# Designing a nanobody against a bacterial peptidase M15A protein

The target is a bacterial peptidase M15A C-terminal domain-containing protein.

Target sequence: MSLDLSQNLSPNFKLIEFVVSQTAERRGIDNTPQQLEIDRLKILCETILEPARAALGSLRISSGYRCPELNSAIGGAKHSAHMQGYAADVIPLHVSRIEFAKWVARNAQFDQIILEFGTPGEPAWIHVSCDPRFRKQILRTAHGGYEFATL

Starting nanobody, numbered sequentially: EVQLVESGGGVVQPGGSLRLSCAASGFTFNRYVMYWYRQAAGIERELIASILNIGDTYYVDSVKGRFTISRDNSENTMYLQMNSLRAEDTGLYYCAARNLFITGAAANALYWGQGTLVTVSS

Computed backbone of the complex, before any changes:
């Protein structure tokens, strides 16, 4: 039996939300995680996404796990936390992206929060990660990479 | 009551090995991130390795390939296998724990052991 994409990672988040990709479908890329990445996504859901959802309302996952081929195809960073299963790109449905980023920064344990693209007051999405370094870095996209940001 | 008790420290020659243990009690071990920190004389305590409840590990560059962190959730114990020891590894080694699954002000709290001394000397 192949992997059940409808399985719950946590009460309100399913695996399919973190693996679906239009780029993968279009290019025929198999974006199937192994159990290790699934276990990491469960940690991300339980420690960041579920508490944030309870406080702020529903969250849409625009990107989660990326296999190496998919990460390369979309121009992702060479050592992206998405490839490890430690990261998700999040669009909150009921609060601003900045409000979501502020809540995570104040209330959760995280490695990185990245305000990606868009404008300083309205990034296109919020990248959150929970790899075991837990550096608590807050960054934004900038010319030539990333720079530290203040929330 | 949360307790973390380190053991296994001692005196060893350069190139030698030691295995540290951290016995934990007073909390649900498999819901905690466990850490090893060390403190050399005159400097701040530094993280050297961490291990998630699911076994995933992180090491600082200075110990990669020489040290191995592990945990036995059934025995509520974490270990640090230290190989190829150098004089720079001398210091107090602390076990630390953080609840992975709480949020808010308490999410940042670390519980600490008392430390076990490792001396690398010829």
């Amino acid at each position: 039996m192949s992997l059940d994409l409808s399985q719950n990672l946590s009460p309100n988040f399913k695996l399919i939300e973190f693996v679906v990709s239009q780029t993968a479908e279009r290019r025929g890329i198999d974006n199937t995680p192994q159990q290790l990445e699934i276990d990491r996504l469960k940690i991300l859901c339980e420690t960041i996404l579920e508490p944030a959802r309870a406080a702020l309302g529903s969250l849409r996952i625009s990107s989660g796990y990326r296999c190496p081929e998919l990460n390369s195809a979309i121009g992702g960073a060479k050592h992206s936390a998405h490839m490890q299963g430690y990261a998700a790109d999040v669009i909150p449905l009921h609060v601003s992206r900045i409000e979501f980023a502020k809540w995570v920064a104040r209330n959760a344990q995280f490695d990185q929060i990245i305000l990606e693209f868009g404008t300083p007051g309205e990034p296109a999405w919020i990248h959150v990660s929970c790899d075991p370094r837990f550096r608590k870095q807050i960054l934004r996209t900038a010319h030539g990479g990333y720079e530290f940001a203040t929330l | 009551e949360v307790q973390l008790v380190e053991s296994g420290g001692g005196v060893v020659q350069p190139g030698g090995s030691l295995r540290l243990s951290c016995a934990a009690s007073g909390f649900t071990f498999n819901r905690y991130v466990m850490y090893w920190y060390r403190q050399a004389a005159g400097i701040e305590r530094e993280l050297i390795a961490s291990i998630l409840n699911i076994g995933d590990t992180y090491y600082v560059d200075s110990v990669k390939g020489r040290f191995t962190i592990s945990r036995d959730n059934s025995e509520n114990t974490m270990y640090l296998q230290m190989n190829s020891l150098r004089a720079e590894d001398t210091g107090l080694y602390y076990c630390a724990a953080r609840n992975l699954f709480i949020t808010g002000a308490a999410a940042n709290a670390l519980y600490w052991g008392q430390g076990t001394l490792v001396t690398v000397s010829s």

Every structure and binding outcome here is computed, and none has been measured.

## CDR3 along the target helices

Q: Is the nanobody variant with L100I, G104M and N108H predicted to bind less well than its parent, the starting design?

A: Yes, far less well. In the parent, L100 rests against target I43 and T47, G104 makes a backbone-to-backbone hydrogen bond with target N107, and N108 hydrogen-bonds to target K136. The variant cannot be placed reliably on the target, and no single mutation can be blamed.

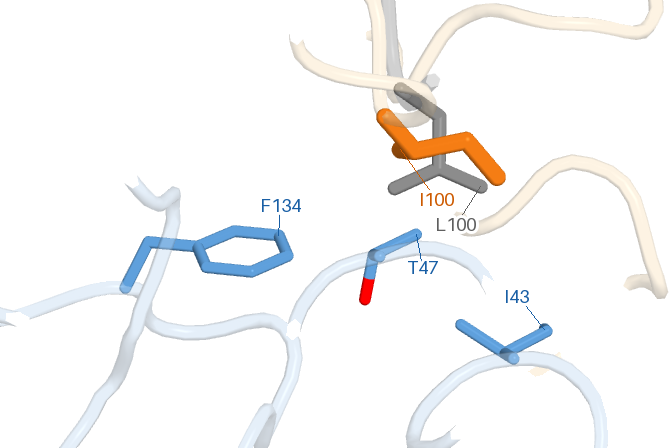
Binder L100I near target I43, T47 and F134, with the old side chain gray, the new one orange and the target's residues blue. The close-ups each come from a single predicted structure, whose polar contacts are dashed; the text follows the consensus of the predictions, so the two can differ.

Q: Give a verdict on F101Y: is predicted binding tighter, looser or the same?

A: Tighter, and this variant becomes the parent. Either ring lies against target E46 and T47, and the added hydroxyl may suit these polar neighbors. Elsewhere, binder I54 gains contact with target R40.

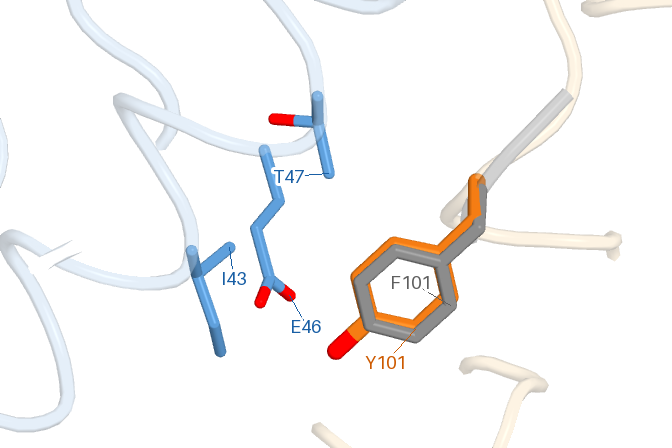
Binder F101Y beside target I43, E46 and T47.

## The CDR2 face

Q: What consequence does I54F have for modelled binding?

A: It becomes much weaker. Binder I54 nestles against D39, R40 and I43 on a target helix, while the phenylalanine variant has no dependable bound structure. The ring is probably too bulky for this spot.

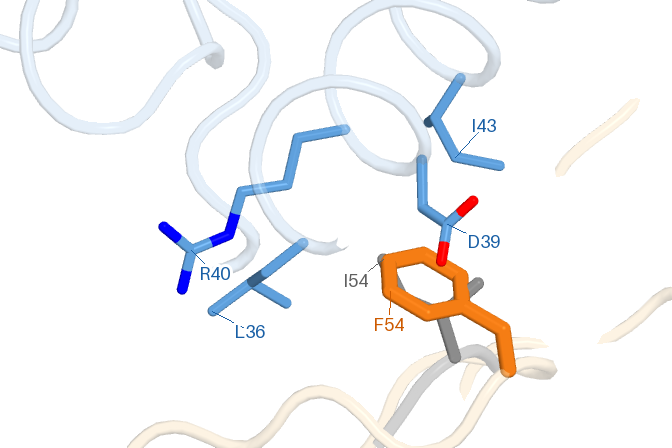
Binder I54F with target L36, D39, R40 and I43.

Q: Is the Y58N variant expected to bind less well than the parent?

A: Yes, by a wide margin. Binder Y58 covers target P132 and R133, and with asparagine the docking becomes uncertain. A short amide likely cannot replace the broad face that a ring offers to proline and arginine.

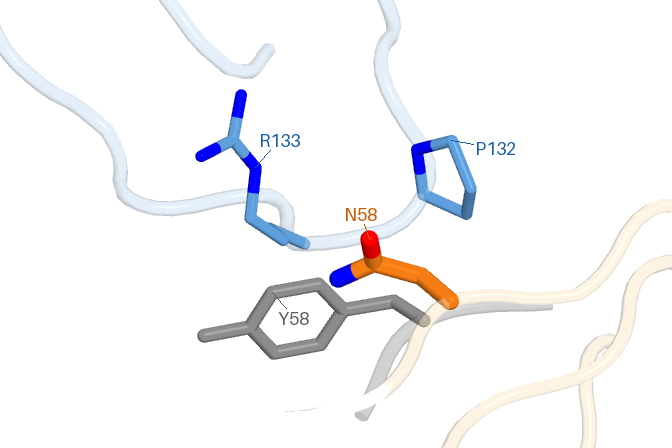
Binder Y58N next to target P132 and R133.

## Around target Q109 and P132

Q: Does A107R make computed binding tighter, looser or the same?

A: Tighter, and the mutation is carried forward. Binder A107, in CDR3, touches target Q109 and bonds to it through its own backbone. Arginine keeps this, extends along target R106, N107 and A108, and hydrogen-bonds to the backbone of target A105, R106 and A108.

A target helix ends here, and the free carbonyls at such an end are good partners for arginine. That plausibly outweighs the accompanying losses: binder S50 and N108 give up their hydrogen bonds to target P132 and K136, and binder D56 no longer presses against target Y86.

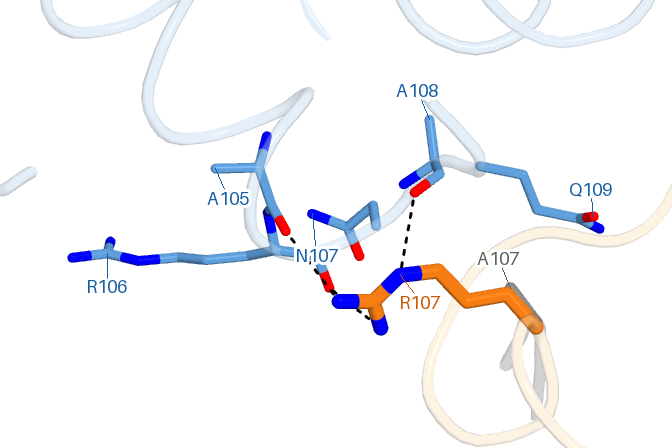
Binder A107R with target A105, R106, N107, A108 and Q109.

Q: What does S50D do to predicted binding?

A: It weakens it greatly. Binder S50, in CDR2, only grazes target P132, and the aspartate variant yields no trustworthy complex. So light a contact explains little, though burying an unpaired charge could be costly.

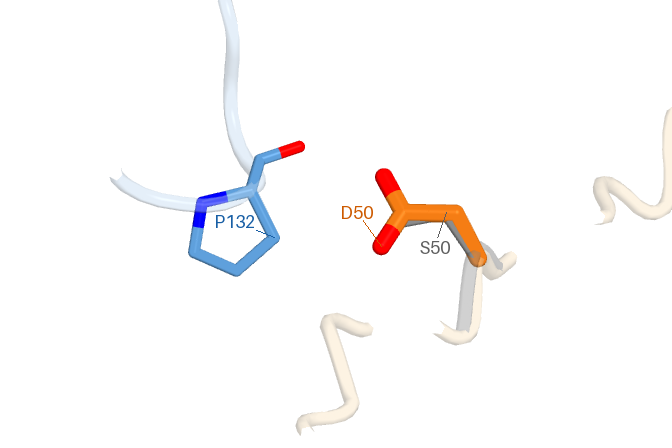
Binder S50D, laid onto the parent's pose, near target P132.

Q: Does the G104R variant bind less well than the parent in the prediction?

A: Yes, far less well. The parent's G104 bonds backbone to backbone with target N107, whereas the variant finds no convincing placement. Such a close approach may leave no room for a side chain, or may need glycine's flexibility.

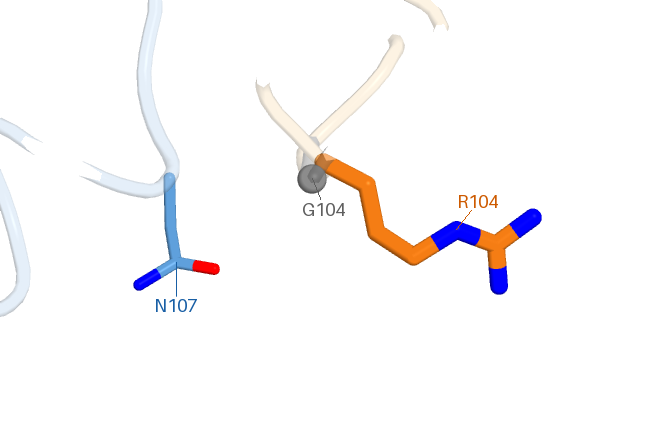
Binder G104R beside target N107.

Q: Give a verdict on R107Y: tighter, looser or the same in the model?

A: Much looser. Tyrosine touches target N107, Q109 and K136 but lacks arginine's hydrogen bonds to the target backbone. Binder R98 also loses contact with target F134. Arginine's advantage thus seems to come from its charge and hydrogen-bond donors, which bulk alone cannot replace.

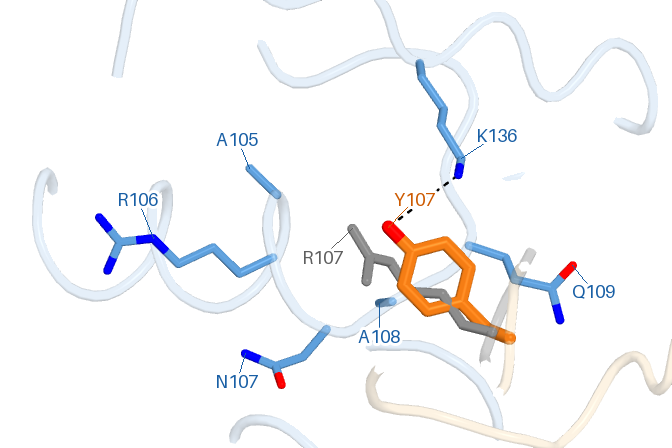
Binder R107Y with target A105 through Q109 and K136.

## Target Y86, K136 and the periphery

Q: What consequence do L52I, N108E and L110K together have for predicted binding?

A: It becomes stronger, and all three mutations pass into the parent. In CDR2, I52 keeps leucine's contact with target P132 and trades target F134 for Y86. In CDR3, E108 forms a salt bridge with target K136, which asparagine merely touched, while position 110 has no lasting contact before or after.

Binder D56 settles back against target Y86, and binder R107 loses its backbone bond to target Q109. The new charge pair is an attractive explanation for the gain, but no variant isolates it.

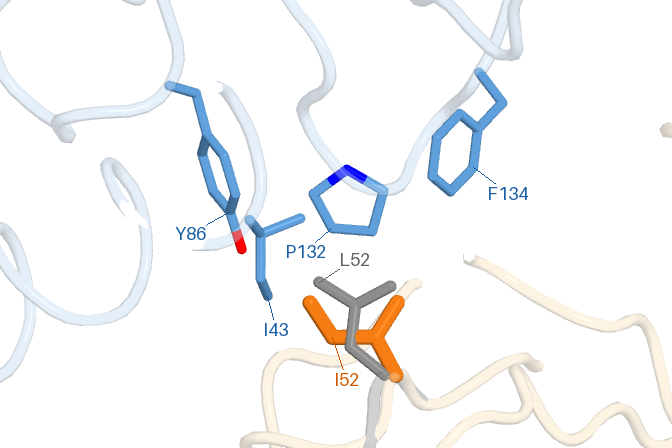
Binder L52I among target I43, Y86, P132 and F134.

Q: Is the N30D variant predicted to bind less well than the parent?

A: No, about as well, and the parent keeps N30. Neither side chain at this CDR1 position engages the target consistently, which probably explains why the added charge matters little.

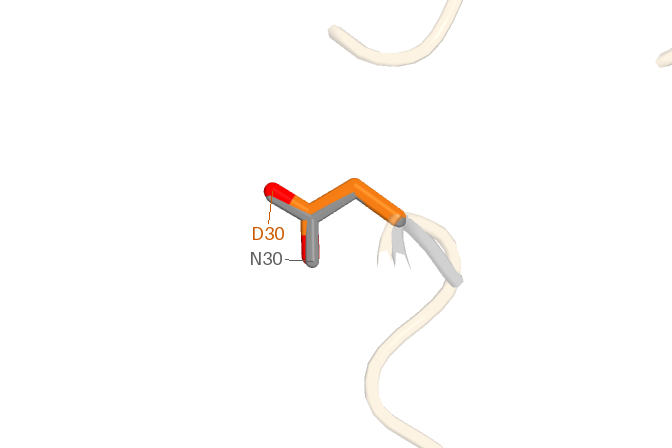
Binder N30D, with no target residue close enough to draw.

## CDR3 at target E46 and N107

Q: Is modelled binding tighter, looser or the same with Y101L?

A: Much looser. Binder Y101 lies across target E46 and T47, and with leucine the bound arrangement is unresolved. Since phenylalanine makes the same contacts as tyrosine, this surface appears to need a flat ring more than hydrophobicity as such.

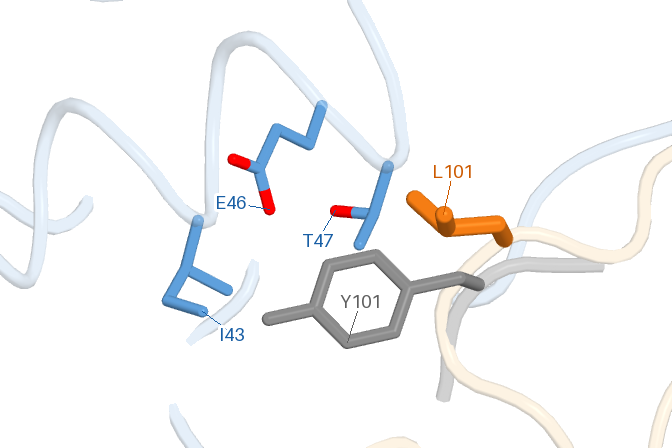
Binder Y101L beside target I43, E46 and T47.

Q: How does G104T affect computed binding?

A: It becomes far weaker. Threonine just brushes target N107, and glycine's backbone hydrogen bond is gone. Binder R107 also loses its bonds to target A105 and R106 and its contact with target N107. A side chain at 104 seems to displace this stretch of CDR3, which would fit the arginine and methionine variants too.

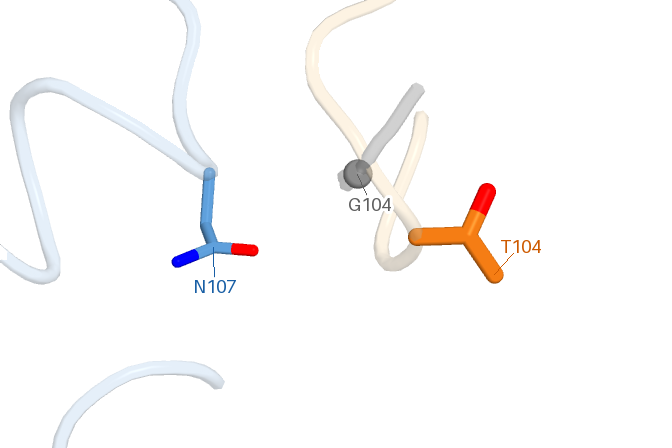
Binder G104T next to target N107.

## CDR2 and CDR3 around the target P132 loop

Q: Is the variant with I52Y, L100F and T103N expected to bind less well than the parent?

A: Yes, far less well. In the parent, I52 meets target Y86 and P132, and T103 leans on target P51. Binder L100 fits among target I43, T47 and F134 while its backbone bonds to target Q109. The variant's position on the target is uncertain. The larger rings may crowd the interface, but their effects cannot be separated from that of T103N.

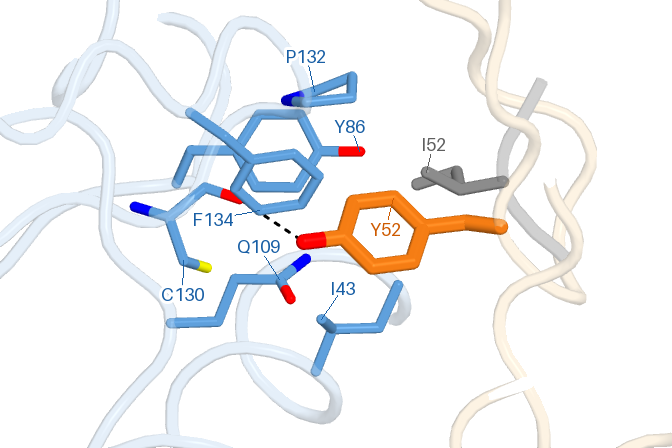
Binder I52Y with target I43, Y86, Q109, C130, P132 and F134.

Q: Give a verdict on I52W, R98D and I102S together: is predicted binding tighter, looser or the same?

A: Much looser. Tryptophan keeps isoleucine's contacts and also reaches target I43, C130, D131 and F134, and binder S50 regains its bond to the target P132 backbone. However, target Q109 loses its hydrogen bonds with binder R98 and the backbones of binder L100 and I102. Binder D98 hardly reaches Q109 and lacks arginine's contact with target F134, while S102 has no persistent partner.

Binder I54 and D56 also stop resting against target R40 and Y86, respectively. The broken hydrogen bonds may outweigh the added surface, though any of the mutations could be responsible.

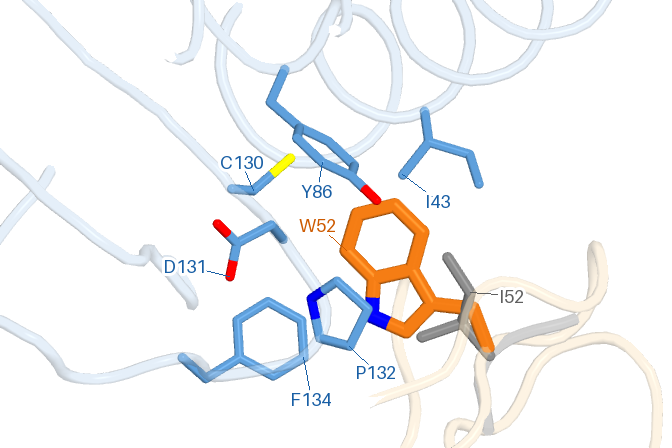
Binder I52W with target I43, Y86, C130, D131, P132 and F134.

Q: What consequence does S50F have for modelled binding?

A: It becomes weaker, and the parent stands. Where serine skims target P132, phenylalanine sits against both P132 and R133. Binder V33 gains contact with that proline, and binder Y35 bonds to its backbone. But binder I54 exchanges target R40 and I43 for L36, and binder L100 leaves target T47. The ring seems to shift the nanobody, gaining on the target loop at the helix's expense.

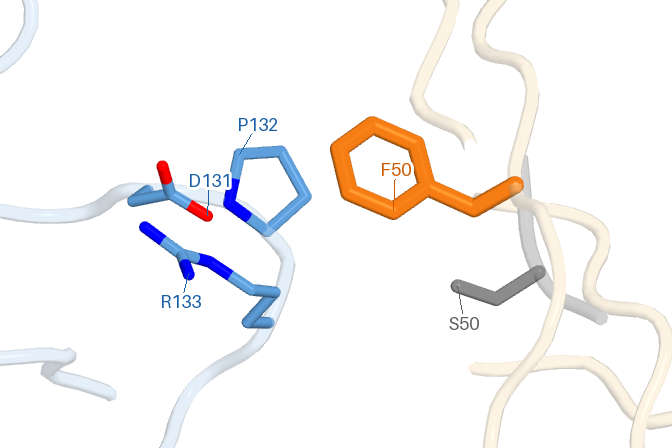
Binder S50F near target D131, P132 and R133.

## The whole interface

The best design carries L52I, F101Y, A107R, N108E and L110K. It is predicted to bind far better than the start, with moderate confidence in its modelled interface.

Final sequence: EVQLVESGGGVVQPGGSLRLSCAASGFTFNRYVMYWYRQAAGIERELIASIINIGDTYYVDSVKGRFTISRDNSENTMYLQMNSLRAEDTGLYYCAARNLYITGAAREAKYWGQGTLVTVSS

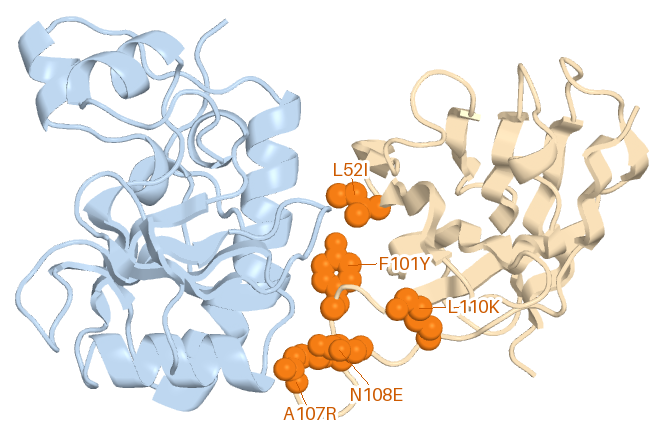
The final complex, with the target pale blue, the binder pale orange and the side chains that differ from the start as orange spheres.

In the binder's CDR3, the predictions favor an aromatic ring at 101, preferably tyrosine, over target E46 and T47. They also favor glycine at 104 against target N107, and arginine at 107 to bond with the helix end. Binder R98 and the backbones of N99, L100 and I102 hold target Q109, L100 covers a largely hydrophobic patch, and E108 pairs with target K136, although none of these is tested alone.

In CDR2, they favor small, neutral serine at 50, isoleucine at 54 against the target helix and tyrosine at 58 over target R133. The best design also has an aliphatic residue at 52 and keeps D56, which forms a salt bridge with target R40 and a hydrogen bond with target Y86.

The predictions argue against side chains at binder position 104, rings at 50, 54 or 107, aspartate at 50, and removal of the rings at 58 or 101. Rings at 52 and 100 are also suspect, but appear only alongside other mutations.